A tryptophan in a short loop between two strands is the most distinctive residue of this site on methylated-DNA--[protein]-cysteine S-methyltransferase, a DNA repair protein from Bacillota. The binder is a nanobody, numbered sequentially along its chain. All structures and binding changes here are a model's predictions, not observations.

The target: MSRRPFTPERLNARYVFTPWGWGWLLASPRGLWAFSWPWGSREEAAAGLERALKNGPCSPGFEKNRILEQAAEALLAFFQGFPQQLEEVPLEAGRFTPWQRRVYGVVRAIPPGETRSYGRVAEECGKPGGARAVGQALAANPLPLFIPCHRVVYGDGRLGGYGCGGPGLKECLLSLERRERG

The starting nanobody: QVQLVESGGGLVQAGGSLRLSCAVSGRLASSYPLGWFRQAPGKEREFVATISSSDGATLYADSVKGRFTISRDTAKNMVFLQMNSLKIEDTALYYCAVFDLIPGGGGGPSRLRIYWGQGTQVTVSS

Backbone model:
């Protein structure tokens, strides 16, 4: 297995206020790099960003950035019942392993208001029986909502874990998305 | 114990105005976002407006921008929704909400718990 080289990136950051809390976004010139949400205040989000950057590729700028504006706009549209814009935001896939790219691609294609089992996602990724490996990739998801890991559940319909905001948040997200279908 | 008590709903003619109030009591820190949601008959609950406790930033659904204003009185733990130019489509049960963001272990993002009030009815007649 080849190791992907880490390339220094010029990252830009932006804070975003959503109906469910504050978040921070990071983008490279090619696409969205990370999203961390929710936080109780801008100050808490800023502290979280500082901690994340201690081990990150570089210090970000805060200049206006088209990808960050698009991402913030897509997040706000999501809460107004228009989740499809999240799928249009370019992602920095260079940061993903080949396995992560396969999993995130399959998951990103799950329509709002629908779910898939971990096992089905594994089969679509070409790894039947790989449900645990899918779960590990989704736990490492740096782009919640943009890569909609909340749409992946157990085969019996149980929600399972959700690293960003816990299972209560996953339930709220799935409930919000059902409005699109009906 | 967290309690959310809405008031100020009622029957109003289209084009009219109402002001909703929400009293938040209990142990929630003033740094949490506070907001209003609504649910029309036969529809899912939808976002209306929210205000950040920490810096007063506001956010509105497109359907209410320019007509509704969210505000708060931090000293009294009150949140208000001033509703102007009301339309028949604004008829709904209006809920106050507190987004209790519990700090995550290891310095990660917060876990979310949403507390809801019982709701106050707004009915807009033609």

Each mutant is made from the template, the best design so far. Substituted residues belong to the nanobody, and their contact partners to the target.

Ser31→Gly removes a CDR1 side chain that only grazes Gly40. Predicted binding is reduced, and the model cannot place the mutant reliably. So faint a contact hardly explains this, though glycine may loosen the loop.

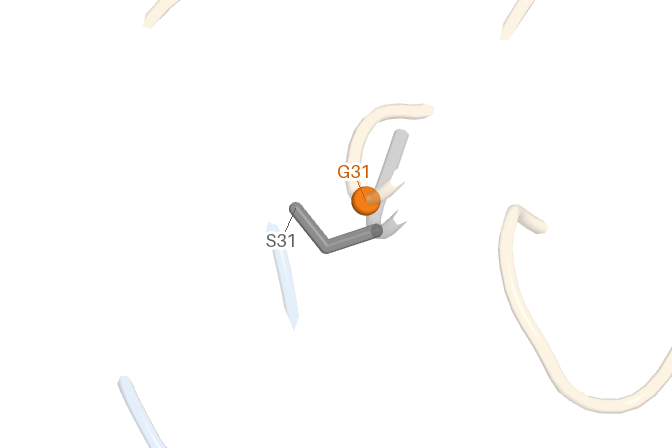
Ser31→Gly, with the old side chain gray and the new orange; target residues, blue in these close-ups, are too distant to be drawn here. Here and below, any dashes link polar atoms that lie close in one sampled model; the description keeps to bonds found in a majority of the models.

Ser54→Gln lengthens a CDR2 residue that brushes Trp22, Ser41 and Arg42. The mutant underperforms in silico, with no dependable docking. There may be little room for a longer side chain.

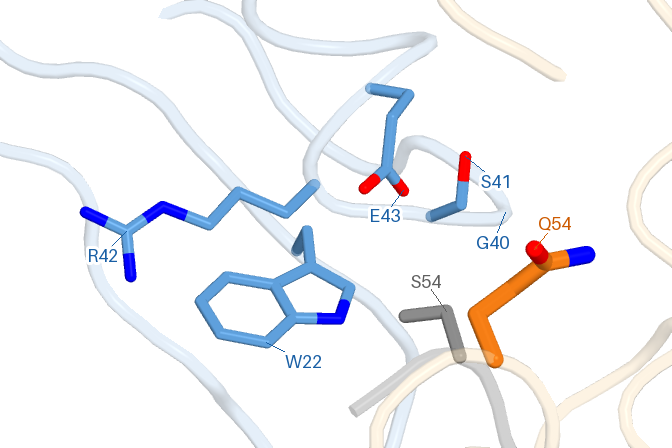
Ser54→Gln with target Trp22, Ser41 and Arg42.

Leu59→Ser alters a CDR2 residue resting against Phe17, Thr18, Pro19 and Leu76. This is expected to be a weaker binder, and its placement is uncertain. A small hydroxyl is probably a poor replacement for leucine on this largely nonpolar patch.

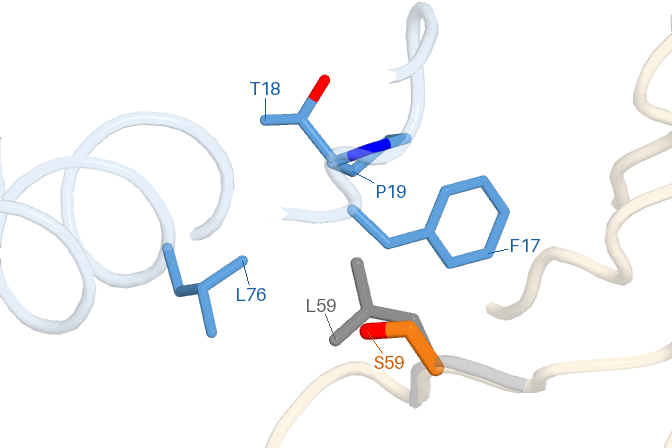
Leu59→Ser, laid onto the earlier pose, with target Phe17, Thr18, Pro19 and Leu76.

Ala57→Trp, Gly108→Val and Ser110→Trp come together. Ala57 in CDR2 lies against Phe17 and Trp22; in CDR3, Gly108 skims Trp39 and Ser110 makes a main-chain hydrogen bond with Pro38. The calculation disfavors the trio and finds no convincing arrangement. Crowding is plausible, but no single substitution can be blamed.

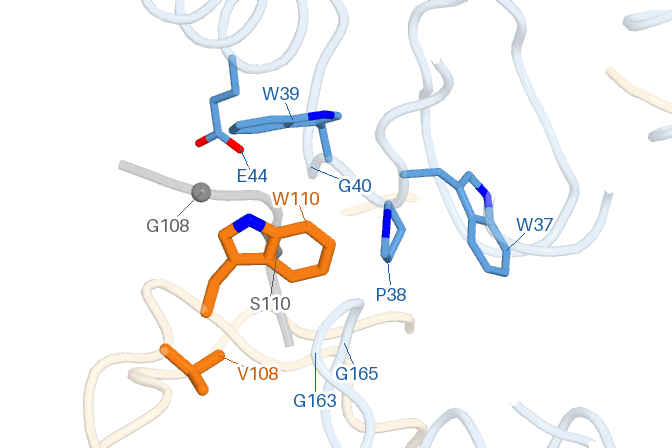
Ser110→Trp and Gly108→Val, laid onto the earlier pose, with target Trp37, Pro38, Trp39 and Gly40.

Ser110→Ala takes just the hydroxyl from that partner of Pro38. Predicted binding falls, and the pose is unresolved. Alanine could make the same main-chain bond, so the hydroxyl itself may help hold the loop.

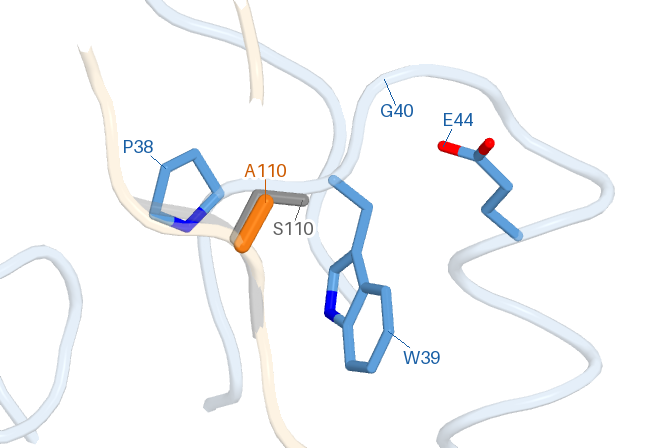
Ser110→Ala with target Pro38, Trp39 and Gly40.

Pro33→Ile replaces a CDR1 residue that sits on Phe17. The mutant outperforms the start in silico and becomes the template. The nanobody shifts, putting Ile33 against Trp20, the loop tryptophan. Its Ser31 now hydrogen-bonds to the target's Gly40 backbone and its framework Phe37 reaches Cys172, while contacts with Phe17, Pro19 and Arg179 are lost. A branched hydrocarbon suits an indole ring, though the whole reseating may contribute.

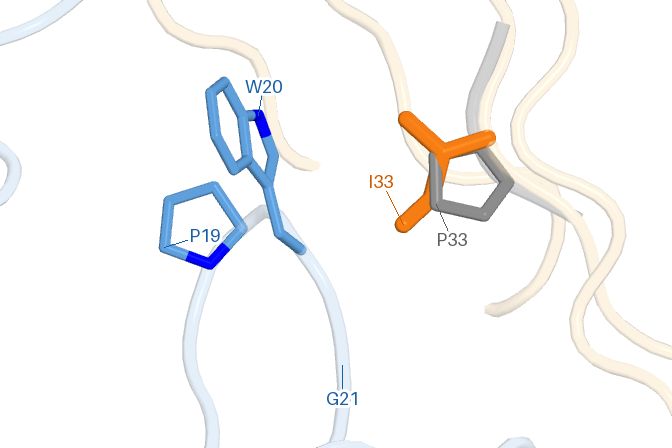
Pro33→Ile, with the old binder laid onto the new pose, beside target Pro19, Trp20 and Gly21.

Leu112→Ile rearranges a CDR3 side chain that touches Gly165 and Leu169, while its backbone bonds to Cys164. Predicted binding is greatly improved, and the substitution is carried forward. Ile112 keeps Leu169 and the backbone bond, and trades Gly165 for Pro38. Branching nearer the main chain may fit this nonpolar spot better and steady the loop, although the contacts change little for so large an effect.

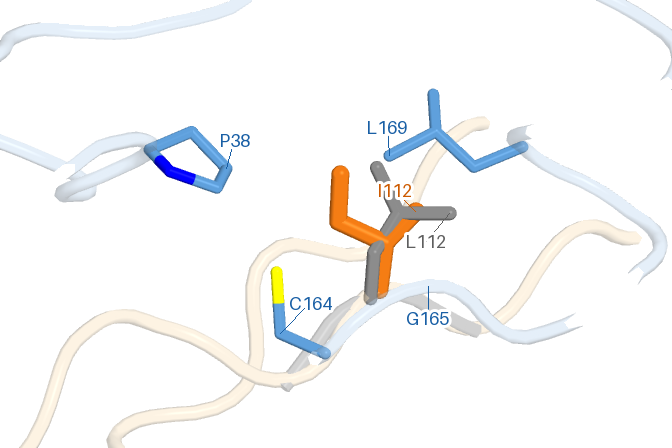
Leu112→Ile with target Pro38, Cys164, Gly165 and Leu169.

Gly104→Arg adds a charge at a CDR3 position with no lasting contact. Predicted binding is essentially unchanged, so the template stays. The arginine only grazes Cys164 and presumably remains mostly in solvent.

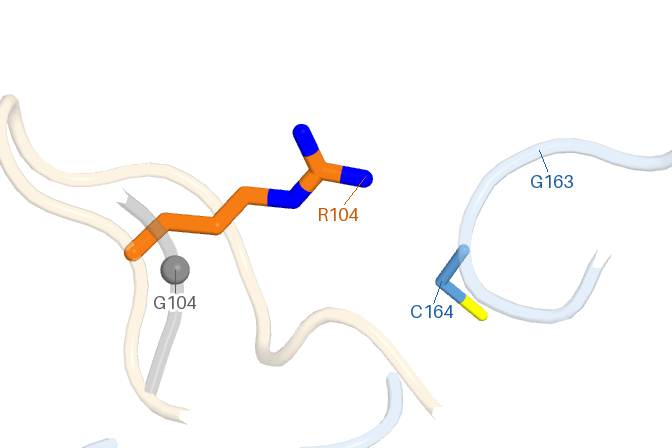
Gly104→Arg with target Gly163 and Cys164.

Gly107→Trp enlarges a CDR3 residue whose backbone hydrogen-bonds to Arg51. The calculation rates it about level with the template, which is retained. The bond disappears and the tryptophan finds no steady partner, suggesting that this contact is dispensable.

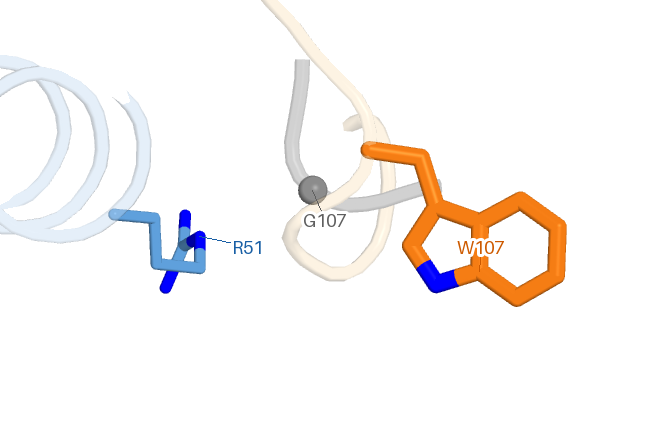
Gly107→Trp with target Arg51.

Gly108→Thr puts a branched side chain where glycine skims Trp39. The mutant is expected to be a weaker binder. Threonine makes no closer contact, and the nanobody's Ser110 loses a hydrogen bond to the Pro38 backbone, despite new contacts elsewhere with Arg51 and Arg181. The loop may need glycine's flexibility here.

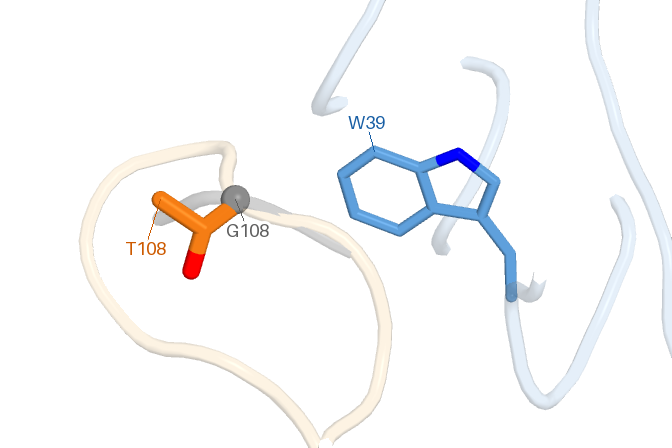
Gly108→Thr with target Trp39.

Ser54→Arg changes a residue that now lies lightly against Phe17. Predicted binding drops sharply, and no trustworthy pose emerges. As with glutamine, length may be the trouble, though the serine's slight contact does not account for the size of the loss.

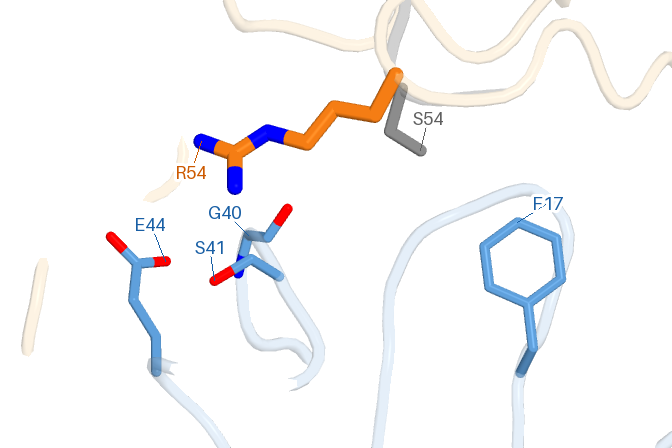
Ser54→Arg with target Phe17, Gly40, Ser41 and Glu44.

Ser31→His, Phe99→Tyr and Pro109→Thr are combined. Ser31 bonds to the Gly40 backbone, while in CDR3 Phe99 contacts Trp20 and Cys172, and Pro109 lies against Trp37 and Trp39. The mutant underperforms badly in silico and cannot be docked with confidence. Enlarging the serine or adding hydroxyls at two nonpolar contacts could each be costly, but their shares are unknown.

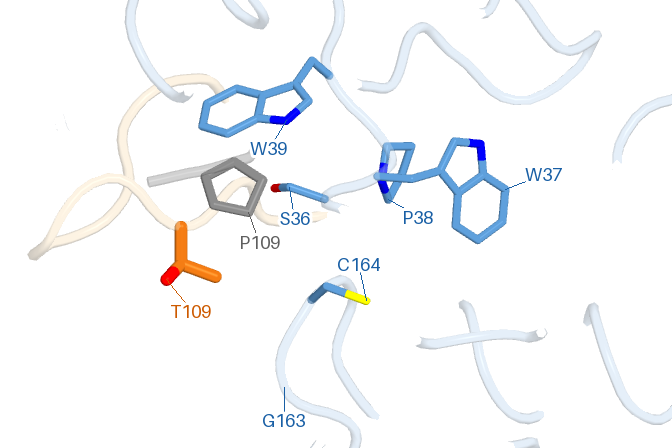
Pro109→Thr with target Trp37, Pro38 and Trp39.

Ile33→Phe, Leu59→Phe and Gly108→Met enlarge the residues on Trp20, on Pro19 and Phe79, and beside Trp39, respectively. The set is disfavored by the calculation. Phe33 spreads from Phe17 to Gly21, Phe59 adds Leu76, and Met108 still only brushes Trp39. The nanobody shifts: its Glu46 gains a salt bridge to Arg179, but its Arg45 loses one to Glu171, and its Ser31 bond to Gly40 and Phe37 contact with Cys172 go too. The combined bulk seems to buy local packing at the expense of the overall fit.

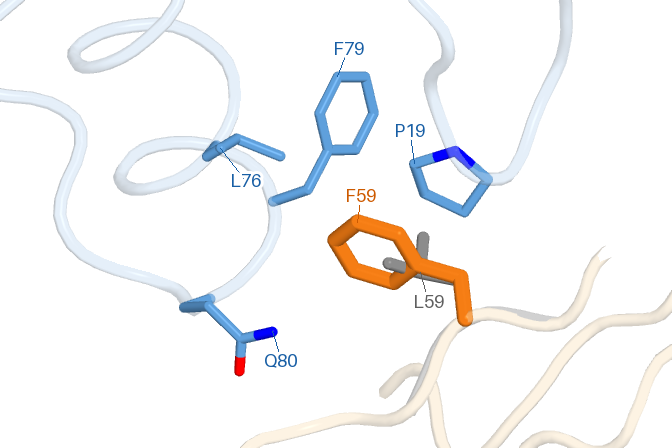
Leu59→Phe, with the old binder laid onto the new pose, beside target Pro19, Leu76, Phe79 and Gln80.

Ala57→Pro, Gly104→Arg and Arg113→Ile form another set. Ala57 rests on Phe17, and the two CDR3 residues have no steady partners. This mutant is expected to be a stronger binder, and all three substitutions enter the template. Pro57 touches both Phe17 and Pro19, Arg104 grazes Gly163 and Gly165, and Ile113 makes no lasting contact. Elsewhere, the nanobody's Phe37, Pro103 and Pro109 gain Ser175, Glu44 and Pro38, respectively, while its Ile112 loses the bond to Cys164. Proline may stiffen CDR2 against a nonpolar surface, and Arg104 alone made little difference, but the gain belongs to the set.

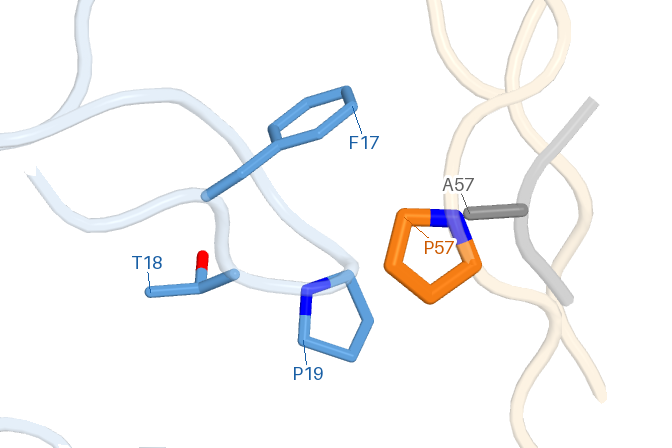
Ala57→Pro with target Phe17, Thr18 and Pro19.

Pro103→Leu replaces the CDR3 ring that now leans on the target's Glu44. Predicted binding is much reduced. Leucine scarcely reaches the glutamate, and the loop probably misses proline's constraint on its backbone.

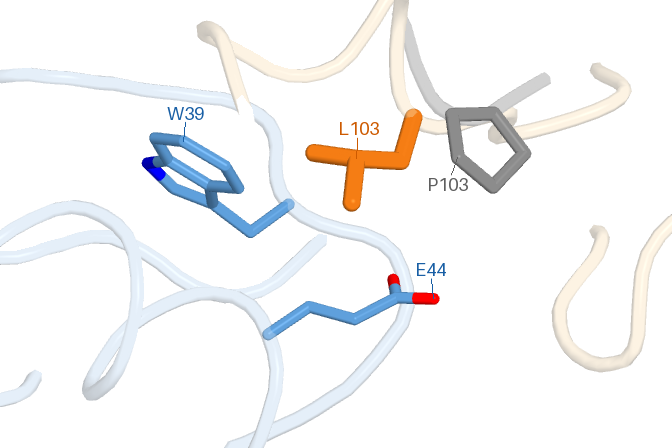
Pro103→Leu with target Trp39 and Glu44.

Leu101→Tyr puts an aromatic ring where CDR3 touches Gly40. The calculation strongly disfavors it. Tyr101 hydrogen-bonds to the backbone of Trp20 and Gly21 and packs from Pro38 to Gly40, but the nanobody moves. Its Ile33 leaves Trp20 for Phe17, its Ser31 swaps Gly40 for the target's Glu44, and its Phe37 loses Cys172. The ring appears to wedge the partners out of their preferred register.

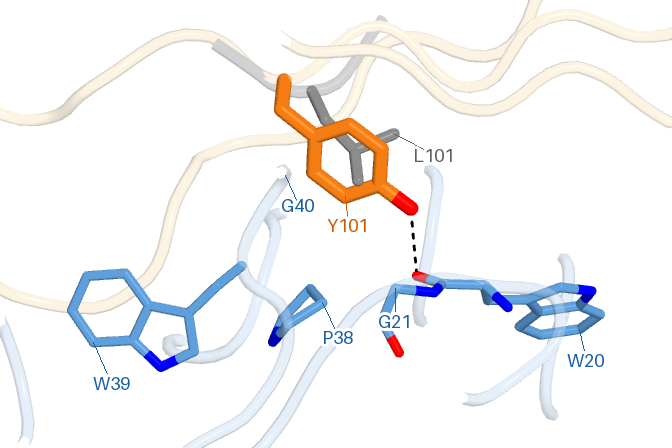
Leu101→Tyr with target Trp20, Gly21, Pro38, Trp39 and Gly40.

Ile114→His changes a CDR3 residue lying on a helix at Gly168 and Cys172. The mutant underperforms in silico. Histidine keeps Gly168 but exchanges Cys172 for Leu169, and its flat, polar ring likely matches this surface less well.

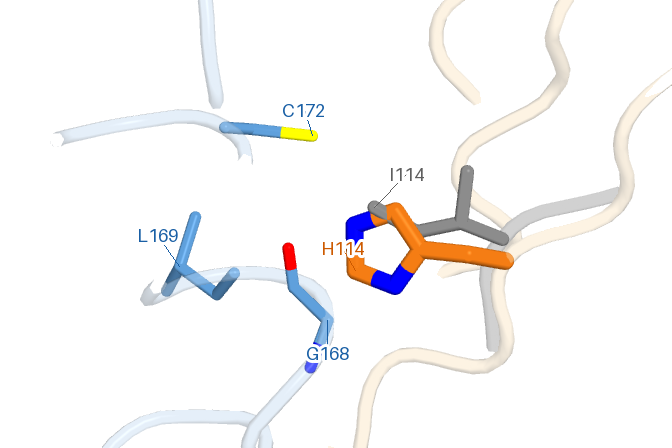
Ile114→His with target Gly168, Leu169 and Cys172.

The best design overall carries Pro33→Ile, Ala57→Pro, Gly104→Arg, Leu112→Ile and Arg113→Ile. Its interface is modelled with confidence, and it is expected to be a far stronger binder than the start.

Its sequence: QVQLVESGGGLVQAGGSLRLSCAVSGRLASSYILGWFRQAPGKEREFVATISSSDGPTLYADSVKGRFTISRDTAKNMVFLQMNSLKIEDTALYYCAVFDLIPRGGGGPSRIIIYWGQGTQVTVSS

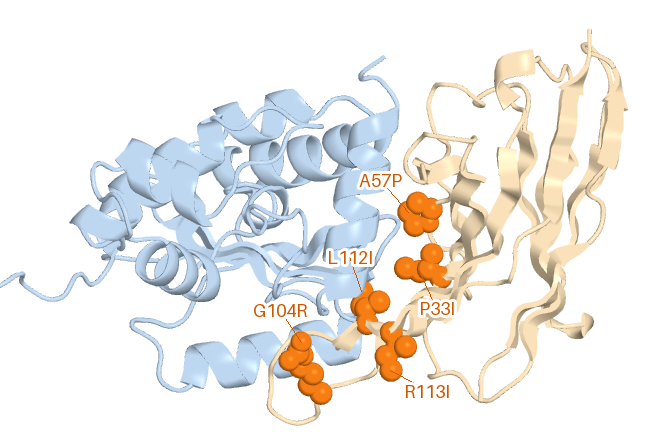
The whole final complex, with the target pale blue, the nanobody pale orange and the substituted side chains as orange spheres.

Against this target, the predictions favor nonpolar cover for Trp20, supplied by the nanobody's Ile33, Phe47 and Phe99, with a hydrogen bond from its Thr50. The neighboring Phe17, Pro19 and Phe79 take compact hydrophobic partners, the nanobody's Pro57 and Leu59. Branched aliphatic side chains suit the helix from Gly168 to Cys172: isoleucine at binder position 112, between Pro38 and Leu169, gives the largest predicted gain from one substitution, and isoleucine is preferred over histidine at 114. The nanobody's framework adds salt bridges, from its Arg45 to Glu171 and its Glu44 to Arg178.

Along the target's loop from Trp37 to Gly40, the modelled interface uses the binder's Ser31 and Ser110 for hydrogen bonds to the backbone, and its Leu101 and Pro109 for packing. The calculation also favors keeping the binder's Pro103 and Gly108, while its positions 104 and 107 tolerate large residues with no clear gain alone. It disfavors long side chains at binder position 54, serine at 59, and added aromatic bulk that makes more local contacts but displaces the nanobody from its seat on Trp20, Gly40 and Cys172.